Designing a nanobody against a phage ABA sandwich domain-containing protein

The target is a phage ABA sandwich domain-containing protein from Enterobacterales, or possibly one domain of it: MKLKTSELTGLALDYAVAIAQRWEIVIITEYSPSTDWEQCGQLIEKYIDDLTHMAFRGDHWVANCRAVLVDDFSIFKTQTGDTPQIAICRAVVAAQSGDEVDIPDELLEGV

The starting binder is a nanobody (VHH) of 124 residues: QVQLQESGGGLVQAGGSLRLSCAASGRTISNYIVGWFRQAPGKEREFVAAISPSGSSTYDADSVKGRFAISRDNAKNTVYLQMNSLKPEDTAVYYCAAKDGKDNYLLIRAVDYWGQGTQVTVSS

Modelled complex:
Amino acid sequence: MKLKTSELTGLALDYAVAIAQRWEIVIITEYSPSTDWEQCGQLIEKYIDDLTHMAFRGDHWVANCRAVLVDDFSIFKTQTGDTPQIAICRAVVAAQSGDEVDIPDELLEGV
Amino acid sequence: QVQLQESGGGLVQAGGSLRLSCAASGRTISNYIVGWFRQAPGKEREFVAAISPSGSSTYDADSVKGRFAISRDNAKNTVYLQMNSLKPEDTAVYYCAAKDGKDNYLLIRAVDYWGQGTQVTVSS
Repeated sequence: MKLKTSELTGLALDYAVAIAQRWEIVIITEYSPSTDWEQCGQLIEKYIDDLTHMAFRGDHWVANCRAVLVDDFSIFKTQTGDTPQIAICRAVVAAQSGDEVDIPDELLEGV
Repeated sequence: QVQLQESGGGLVQAGGSLRLSCAASGRTISNYIVGWFRQAPGKEREFVAAISPSGSSTYDADSVKGRFAISRDNAKNTVYLQMNSLKPEDTAVYYCAAKDGKDNYLLIRAVDYWGQGTQVTVSS
């Protein structure tokens, strides 16, 4: 199913982050950067240019990630989230995979 | 249909080694992600190791990193788990799992085929 990057959460977001990093295999029970600070922190060092807490304007997080260059220009992708991990993960996915991603149906259901 | 049969389990003393085999029959699993999971009494089934269809990528759980090594021989339709420096906490039933490699992920509830399990017991 194609989903908007700006709306990804949970297992779908974790999967999308791994695919954005070009992983050949995602072990779903072992990779959860959208909720695990240790795993998310590794994304910050590699991908994130700016992280801002908008505490007084609806209490959310804004993350910026440098996208793949087009003709020597850097494009930055801005994403938001209710937690810093969600914002960071969405920014990485948007920069590396775009504003829509294909998510296996099994990752959208509670099965 | 694919059938998976684990072998190589048994009783071993701490610090010892075992090699588990997962032999597939019915069709080739060369296009499958294959993983090993384990379940200790009173615990949920947990991930141990996985290998890509080609064998080019492997992943190990943190608890076994540096001690266990997964490999595959697609000509023999078999996957192996070499277990070294065994500890009592490695005691569990070990299960082989196969998932169609087209999806790039491994998840317990989405495994296509499970083996019957082989008991590994590590005495202190």

The site includes target residues E24 to E30, where a hydrophobic run of I25, V26, I27 and I28 leads from a loop into a helix. Nearby lie target Y15, I19, P104 and L107, and the acidic E106 and E109. The nanobody brings its CDR2 loop up to target E24 and lays CDR3 along the hydrophobic run and across to target E106.

Numbering is sequential along each chain and follows no antibody scheme. All structures and effects on binding here are computed, not measured. Each candidate is made from the working design, the best so far, and compared with it.

Does a candidate with S to T at position 52 and Y to G at position 105 bind more tightly than the starting design?

Result: No, it is predicted to bind less tightly, and neither mutation is kept. Binder S52 in CDR2 rests against target E24 and I25, while Y105 in CDR3 nestles among target Y15, I28, P104 and L107 and hydrogen-bonds to E106. The candidate cannot be placed reliably on the target. Losing the large ring is a plausible cause, but the two effects cannot be separated.

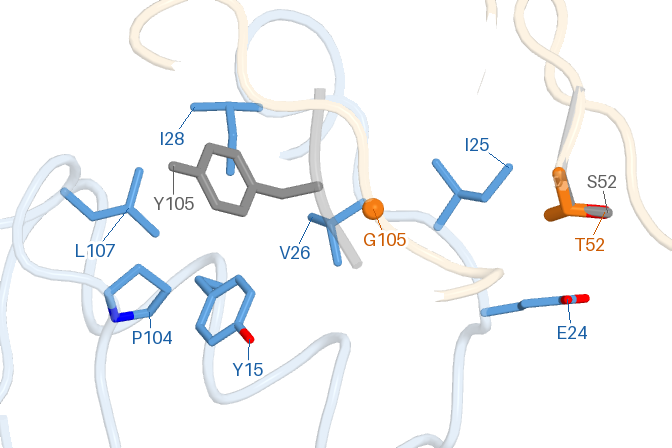
Y to G at 105 and S to T at 52, laid onto the earlier design's pose, with old side chains gray, new ones orange and target residues, including Y15, E24 and I28, blue. Throughout, dashed lines are the polar contacts of just the one model drawn; the text goes by what most predictions agree on, which may be fewer bonds.

Should S to T at position 56 go into an affinity-maturation round?

Result: Optional; predicted binding is about the same, and the working design stays. In CDR2, binder S56 hydrogen-bonds to target E24. Threonine only grazes that glutamate, and binder S57 stops packing against it, apparently at little cost.

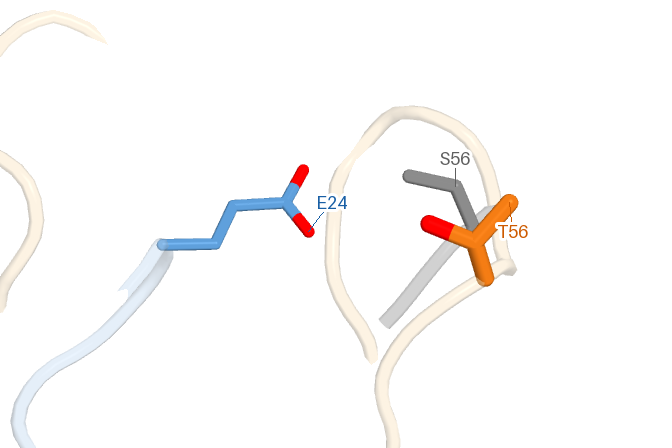
S to T at position 56, beside target E24.

Is there any binding penalty from R to K at position 109?

Result: None is predicted, and no bonus either, so arginine stays. Binder R109 in CDR3 hydrogen-bonds to the backbone of target E106 and E109 and lies against V111. The shorter lysine just brushes the two glutamates, and binder Y105 loses contact with target L107. Keeping a positive charge near this acidic patch may be enough.

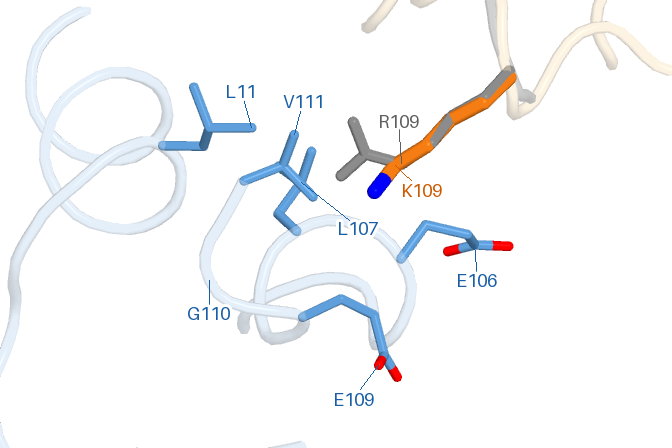
R to K at position 109, with target E106, L107, E109 and V111.

How does S to N at position 56 affect the bound state?

Result: Its modelled stability is essentially unaltered, and the mutation is not adopted. Serine's hydrogen bond to target E24 goes, and asparagine finds no lasting contact, suggesting that this particular bond contributes little.

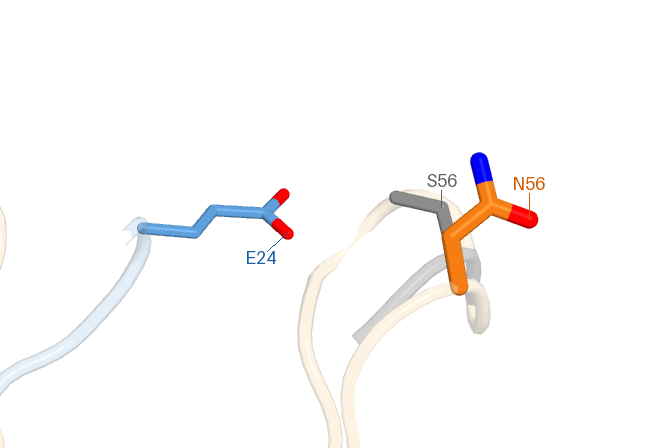
S to N at position 56, near target E24.

Does S to N at position 57 make a better, worse or equivalent binder?

Result: Equivalent in the prediction, so serine stays. Binder S57 both hydrogen-bonds to target E24 and presses against it. Asparagine keeps only the hydrogen bond, and binder S56 loses its own. This part of CDR2 seems to accept several polar arrangements.

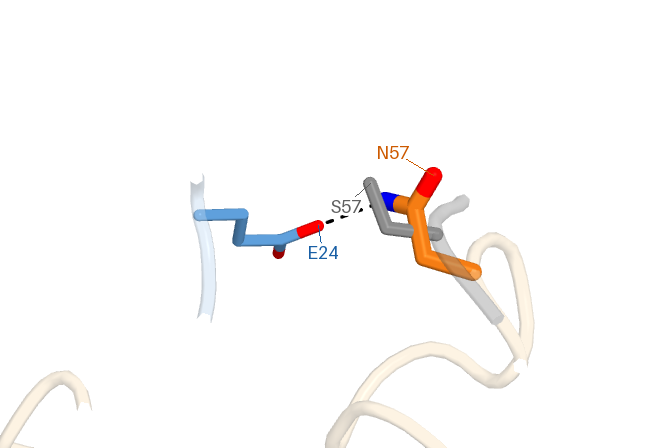
S to N at position 57, next to target E24.

Does I to E at position 108 give tighter binding than the working design has?

Result: Yes, predicted binding is far tighter, and this candidate becomes the working design. Neither residue at this CDR3 position touches the target consistently, and binder N104 loses a hydrogen bond to the backbone of target E24. The contacts do not explain the gain, though an indirect effect on loop shape is possible.

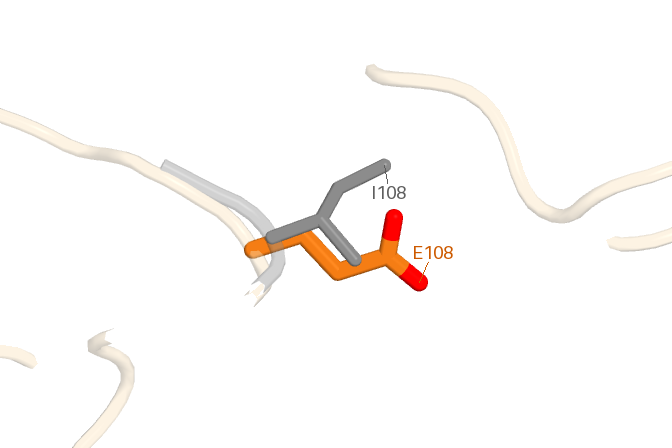
I to E at position 108, with no target residue close enough to be drawn.

Should L to S at position 106 be carried forward?

Result: No; it is expected to undermine binding severely. Binder L106 pairs its backbone with those of target V26 and I28 and sets its side chain against I27. With serine, no dependable binding pose emerges. Serine has the same backbone groups, so leucine's hydrophobic bulk probably helps hold the pairing in place.

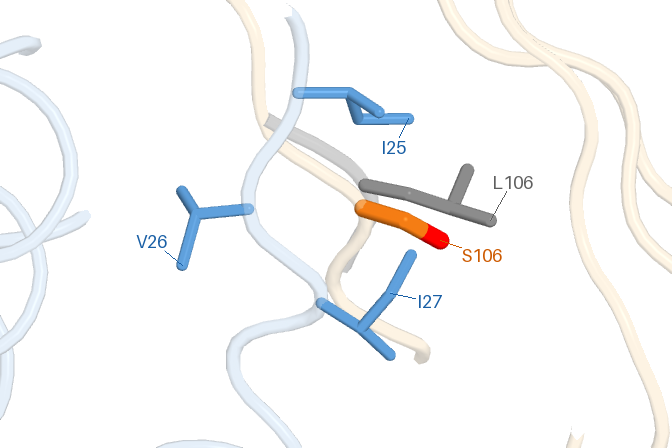
L to S at position 106, with target I25, V26 and I27.

Does N to V at position 104 carry a binding penalty?

Result: Yes, a penalty is predicted, and asparagine stays. In the working design, binder N104 hydrogen-bonds to the backbone of target W23, touches E24 and pairs backbones with V26. Valine keeps the last two contacts and adds target I19, but gives up the W23 bond. The backbone of binder D103 also loses its bond to target Y15. A branched side chain may fit this part of CDR3 poorly.

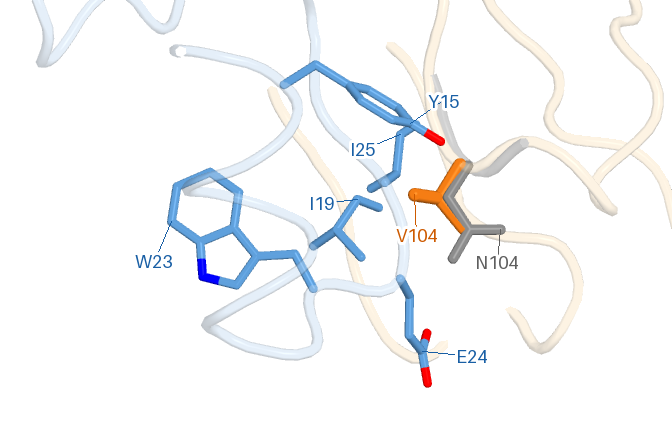
N to V at position 104, among target Y15, I19, W23 and E24.

What do I to M at position 51 and Y to D at position 105 together do to the bound state?

Result: The modelled bound state is greatly destabilised, and both are dropped. Binder I51 only skims target I25, whereas Y105 fills the patch formed by target Y15, I28, P104 and L107. The candidate's placement is uncertain. Aspartate would put a negative charge among hydrophobic residues and beside target E106, a likely problem, although methionine may share the blame.

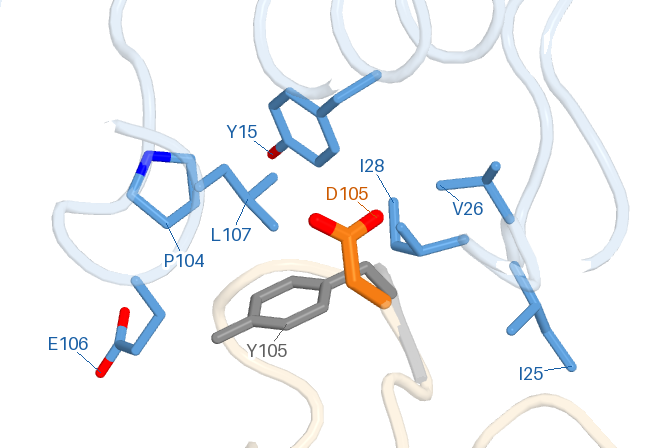
Y to D at position 105, laid onto the earlier design's pose, with target Y15, I28, P104, E106 and L107.

With L to F at position 107, is the binder better, worse or equivalent?

Result: A far worse binder is predicted, so leucine stays. Both side chains lie against target I28, but with phenylalanine the hydrogen bonds from binder D103 to target Y15 and from binder R109 to target E106 disappear. The larger ring may push CDR3 out of position.

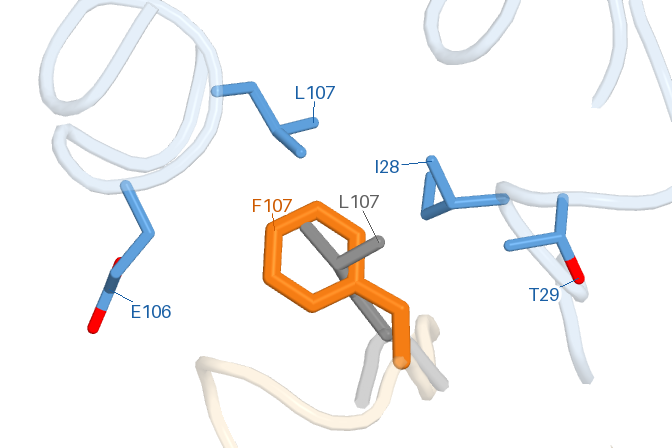
L to F at position 107, with target I28, T29, E106 and L107.

Does a candidate with S to T at position 56 and Y to F at position 105 bind more tightly?

Result: Yes, it is computed to bind more tightly, and both mutations join E108 in the working design. Binder T56 keeps the hydrogen bond to target E24. Binder F105 retains the ring's contacts with target Y15, I28, P104 and L107, and now leans on E106 without a hydrogen bond. Threonine alone makes little difference in the starting design, so phenylalanine is the likelier source of the gain, perhaps because this mostly nonpolar patch suits a ring with no hydroxyl to bury.

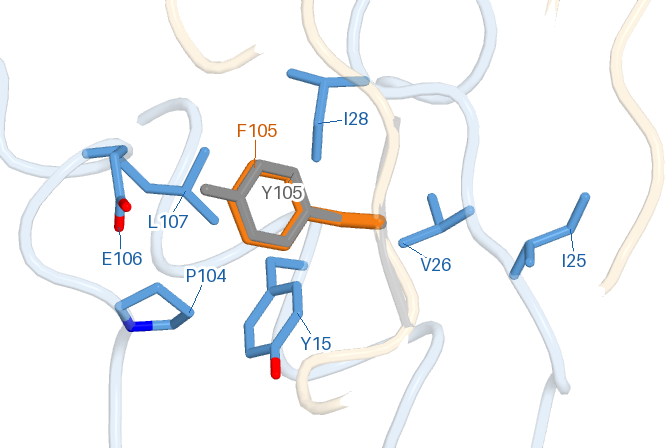
Y to F at position 105, amid target Y15, I28, P104, E106 and L107.

Does R to Y at position 109 belong in an affinity-maturation round?

Result: No; it sharply weakens predicted binding and is left out. Binder R109 donates a hydrogen bond to the backbone of target E106, while tyrosine makes no persistent contact. Since lysine is tolerated earlier with little contact, the positive charge may matter more than the bond itself.

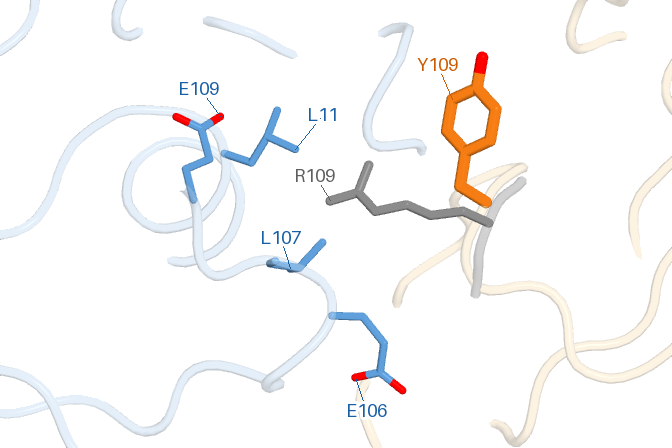
R to Y at position 109, with target L11, E106, L107 and E109.

Is there a cost to binding from D to H at position 103?

Result: Yes, a cost is predicted, and aspartate stays. Binder D103 in CDR3 touches target P104 and hydrogen-bonds through its backbone to target Y15. Histidine keeps only the P104 contact, although binder S52 gains one with target I25. The new side chain may shift the backbone enough to break the bond.

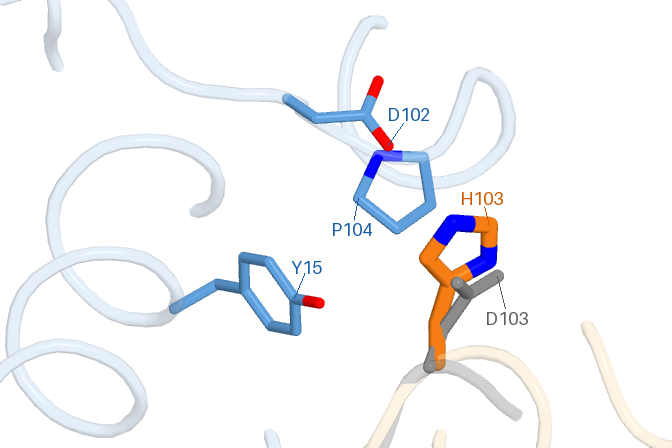
D to H at position 103, near target Y15, D102 and P104.

How would you characterise the impact of F to M at position 105 on the bound state?

Result: Its computed stability is about the same, and the working design keeps phenylalanine. Methionine reaches the same target residues, Y15, I28, P104, E106 and L107. An aromatic ring therefore seems unnecessary if a flexible hydrophobic chain can cover the patch.

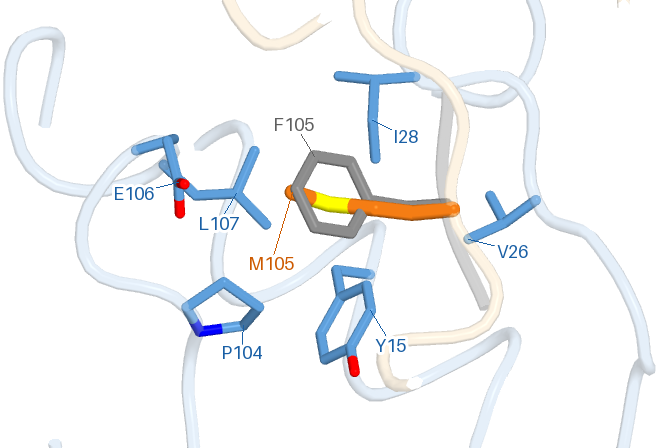
F to M at position 105, with target Y15, I28, P104, E106 and L107.

How does A to N at position 110 rate: better, worse or equivalent?

Result: Far worse in predicted binding, so alanine stays. Binder A110 sits against target E106, and asparagine adds a hydrogen bond to it. Elsewhere, binder D103 loses its contacts with target Y15 and P104, binder N104 trades target W23 for Y15, and binder F105 picks up target V26. Fitting the larger side chain seems to rearrange CDR3 at a cost the new contacts cannot repay.

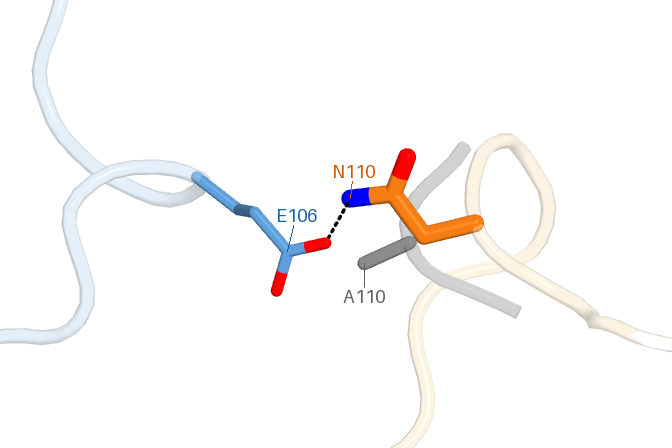
A to N at position 110, beside target E106.

Does S to N at position 52 tighten binding?

Result: No, modelled binding is weaker, and serine stays. Binder S52 now hydrogen-bonds to target E24 and fits snugly against it, whereas asparagine keeps just the bond. Binder Y59 exchanges a contact with target I25 for one with E30, and binder D103 loses its bond to target Y15. There may be room here only for a small residue.

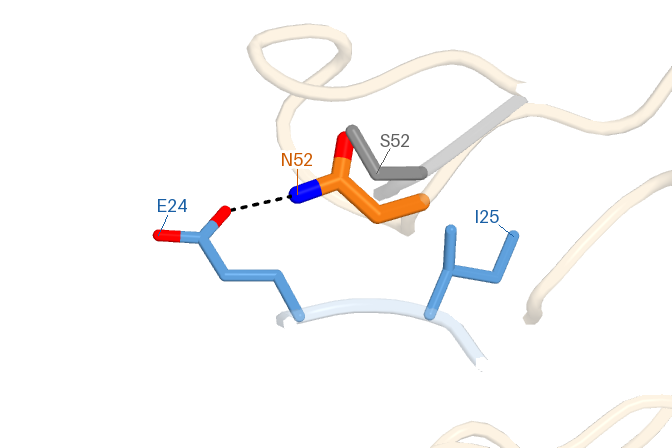
S to N at position 52, with target E24 and I25.

Should N to G at position 104 be taken into affinity maturation?

Result: Yes; it is predicted to boost binding, and it enters the working design. Glycine gives up asparagine's contacts with target W23 and E24 but keeps the backbone pairing with V26, while binder S52 gains contact with target I25. As valine does worse here, backbone freedom or reduced crowding probably counts for more than side-chain contacts.

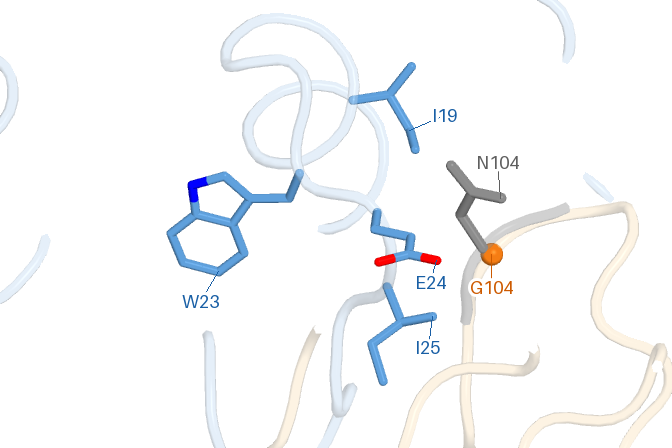
N to G at position 104, near target I19, W23, E24 and I25.

Any binding penalty from F to L at position 105?

Result: Yes, a computed penalty, so phenylalanine stays. Leucine still meets target Y15, I28, P104 and L107 but no longer E106. Binder L106 loses its backbone bond to target I28, and binder S52 and S54 lose their bonds to target E24. Leucine may lack the reach of phenylalanine or methionine.

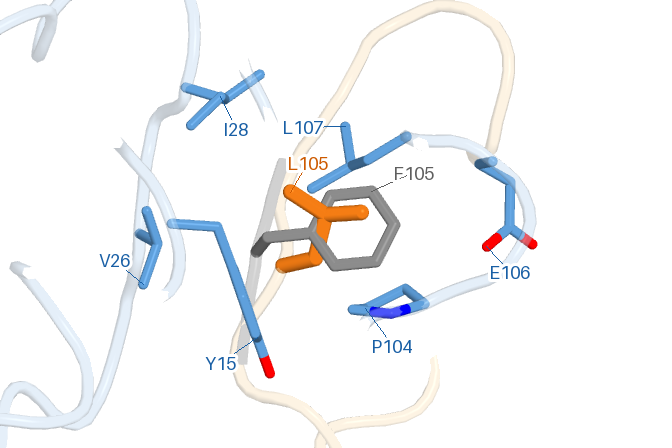
F to L at position 105, among target Y15, I28, P104, E106 and L107.

What happens to the bound state with L to V at position 106?

Result: It is predicted to be destabilised, and leucine stays. Valine preserves the backbone bonds to target V26 and I28 and the contact with I27. However, binder S52 parts from target I25, and binder R109 loses a salt bridge to target E109. The shorter side chain may seat the nanobody differently.

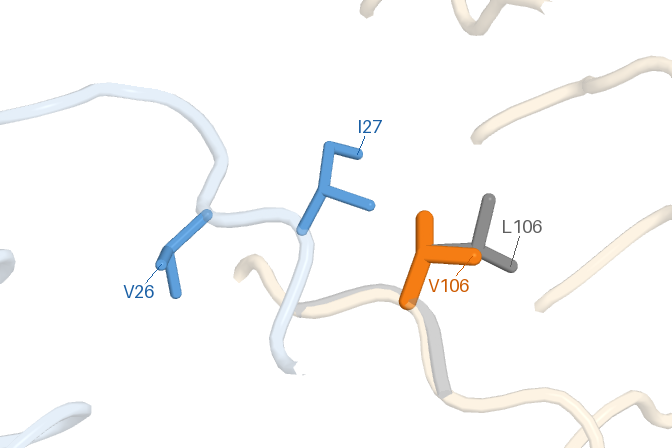
L to V at position 106, beside target V26 and I27.

The best design overall carries S to T at position 56, N to G at 104, Y to F at 105 and I to E at 108. It is predicted to bind far better than the start, and its interface is modelled with confidence.

Its sequence is: QVQLQESGGGLVQAGGSLRLSCAASGRTISNYIVGWFRQAPGKEREFVAAISPSGTSTYDADSVKGRFAISRDNAKNTVYLQMNSLKPEDTAVYYCAAKDGKDGFLLERAVDYWGQGTQVTVSS

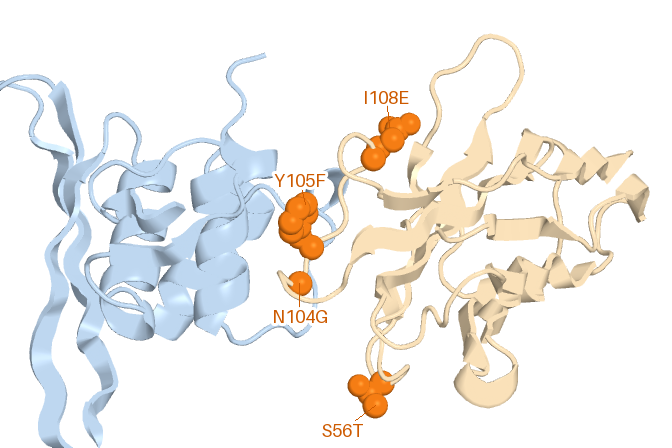
The whole final complex, with the target pale blue, the binder pale orange and the side chains that differ from the start as orange spheres.

The predictions favor a binder whose CDR3 pairs its backbone with target V26 and I28. On the binder, that means glycine at 104, a far-reaching hydrophobic side chain such as phenylalanine or methionine at 105, and leucines at 106 and 107 against target I27 and I28. Around this core they favor aspartate at binder position 103, a positive charge at 109 and a small alanine at 110. Glutamate at 108 is strongly favored, although it has no regular partner on the target.

In CDR2, they favor small polar residues around target E24, with serine at binder position 52 and more latitude at 56 and 57. Binder I33, F47 and Y59 add packing around target I25 and I27, and binder K99 forms a salt bridge with target E106, but these positions are untested.

The changes to avoid, by these predictions, are shorter side chains at binder positions 105 and 106, valine at 104, tyrosine at 109, and added bulk at 52, 103, 107 or 110. An extra contact is no guarantee of a gain, so check what each mutation does to the rest of CDR3.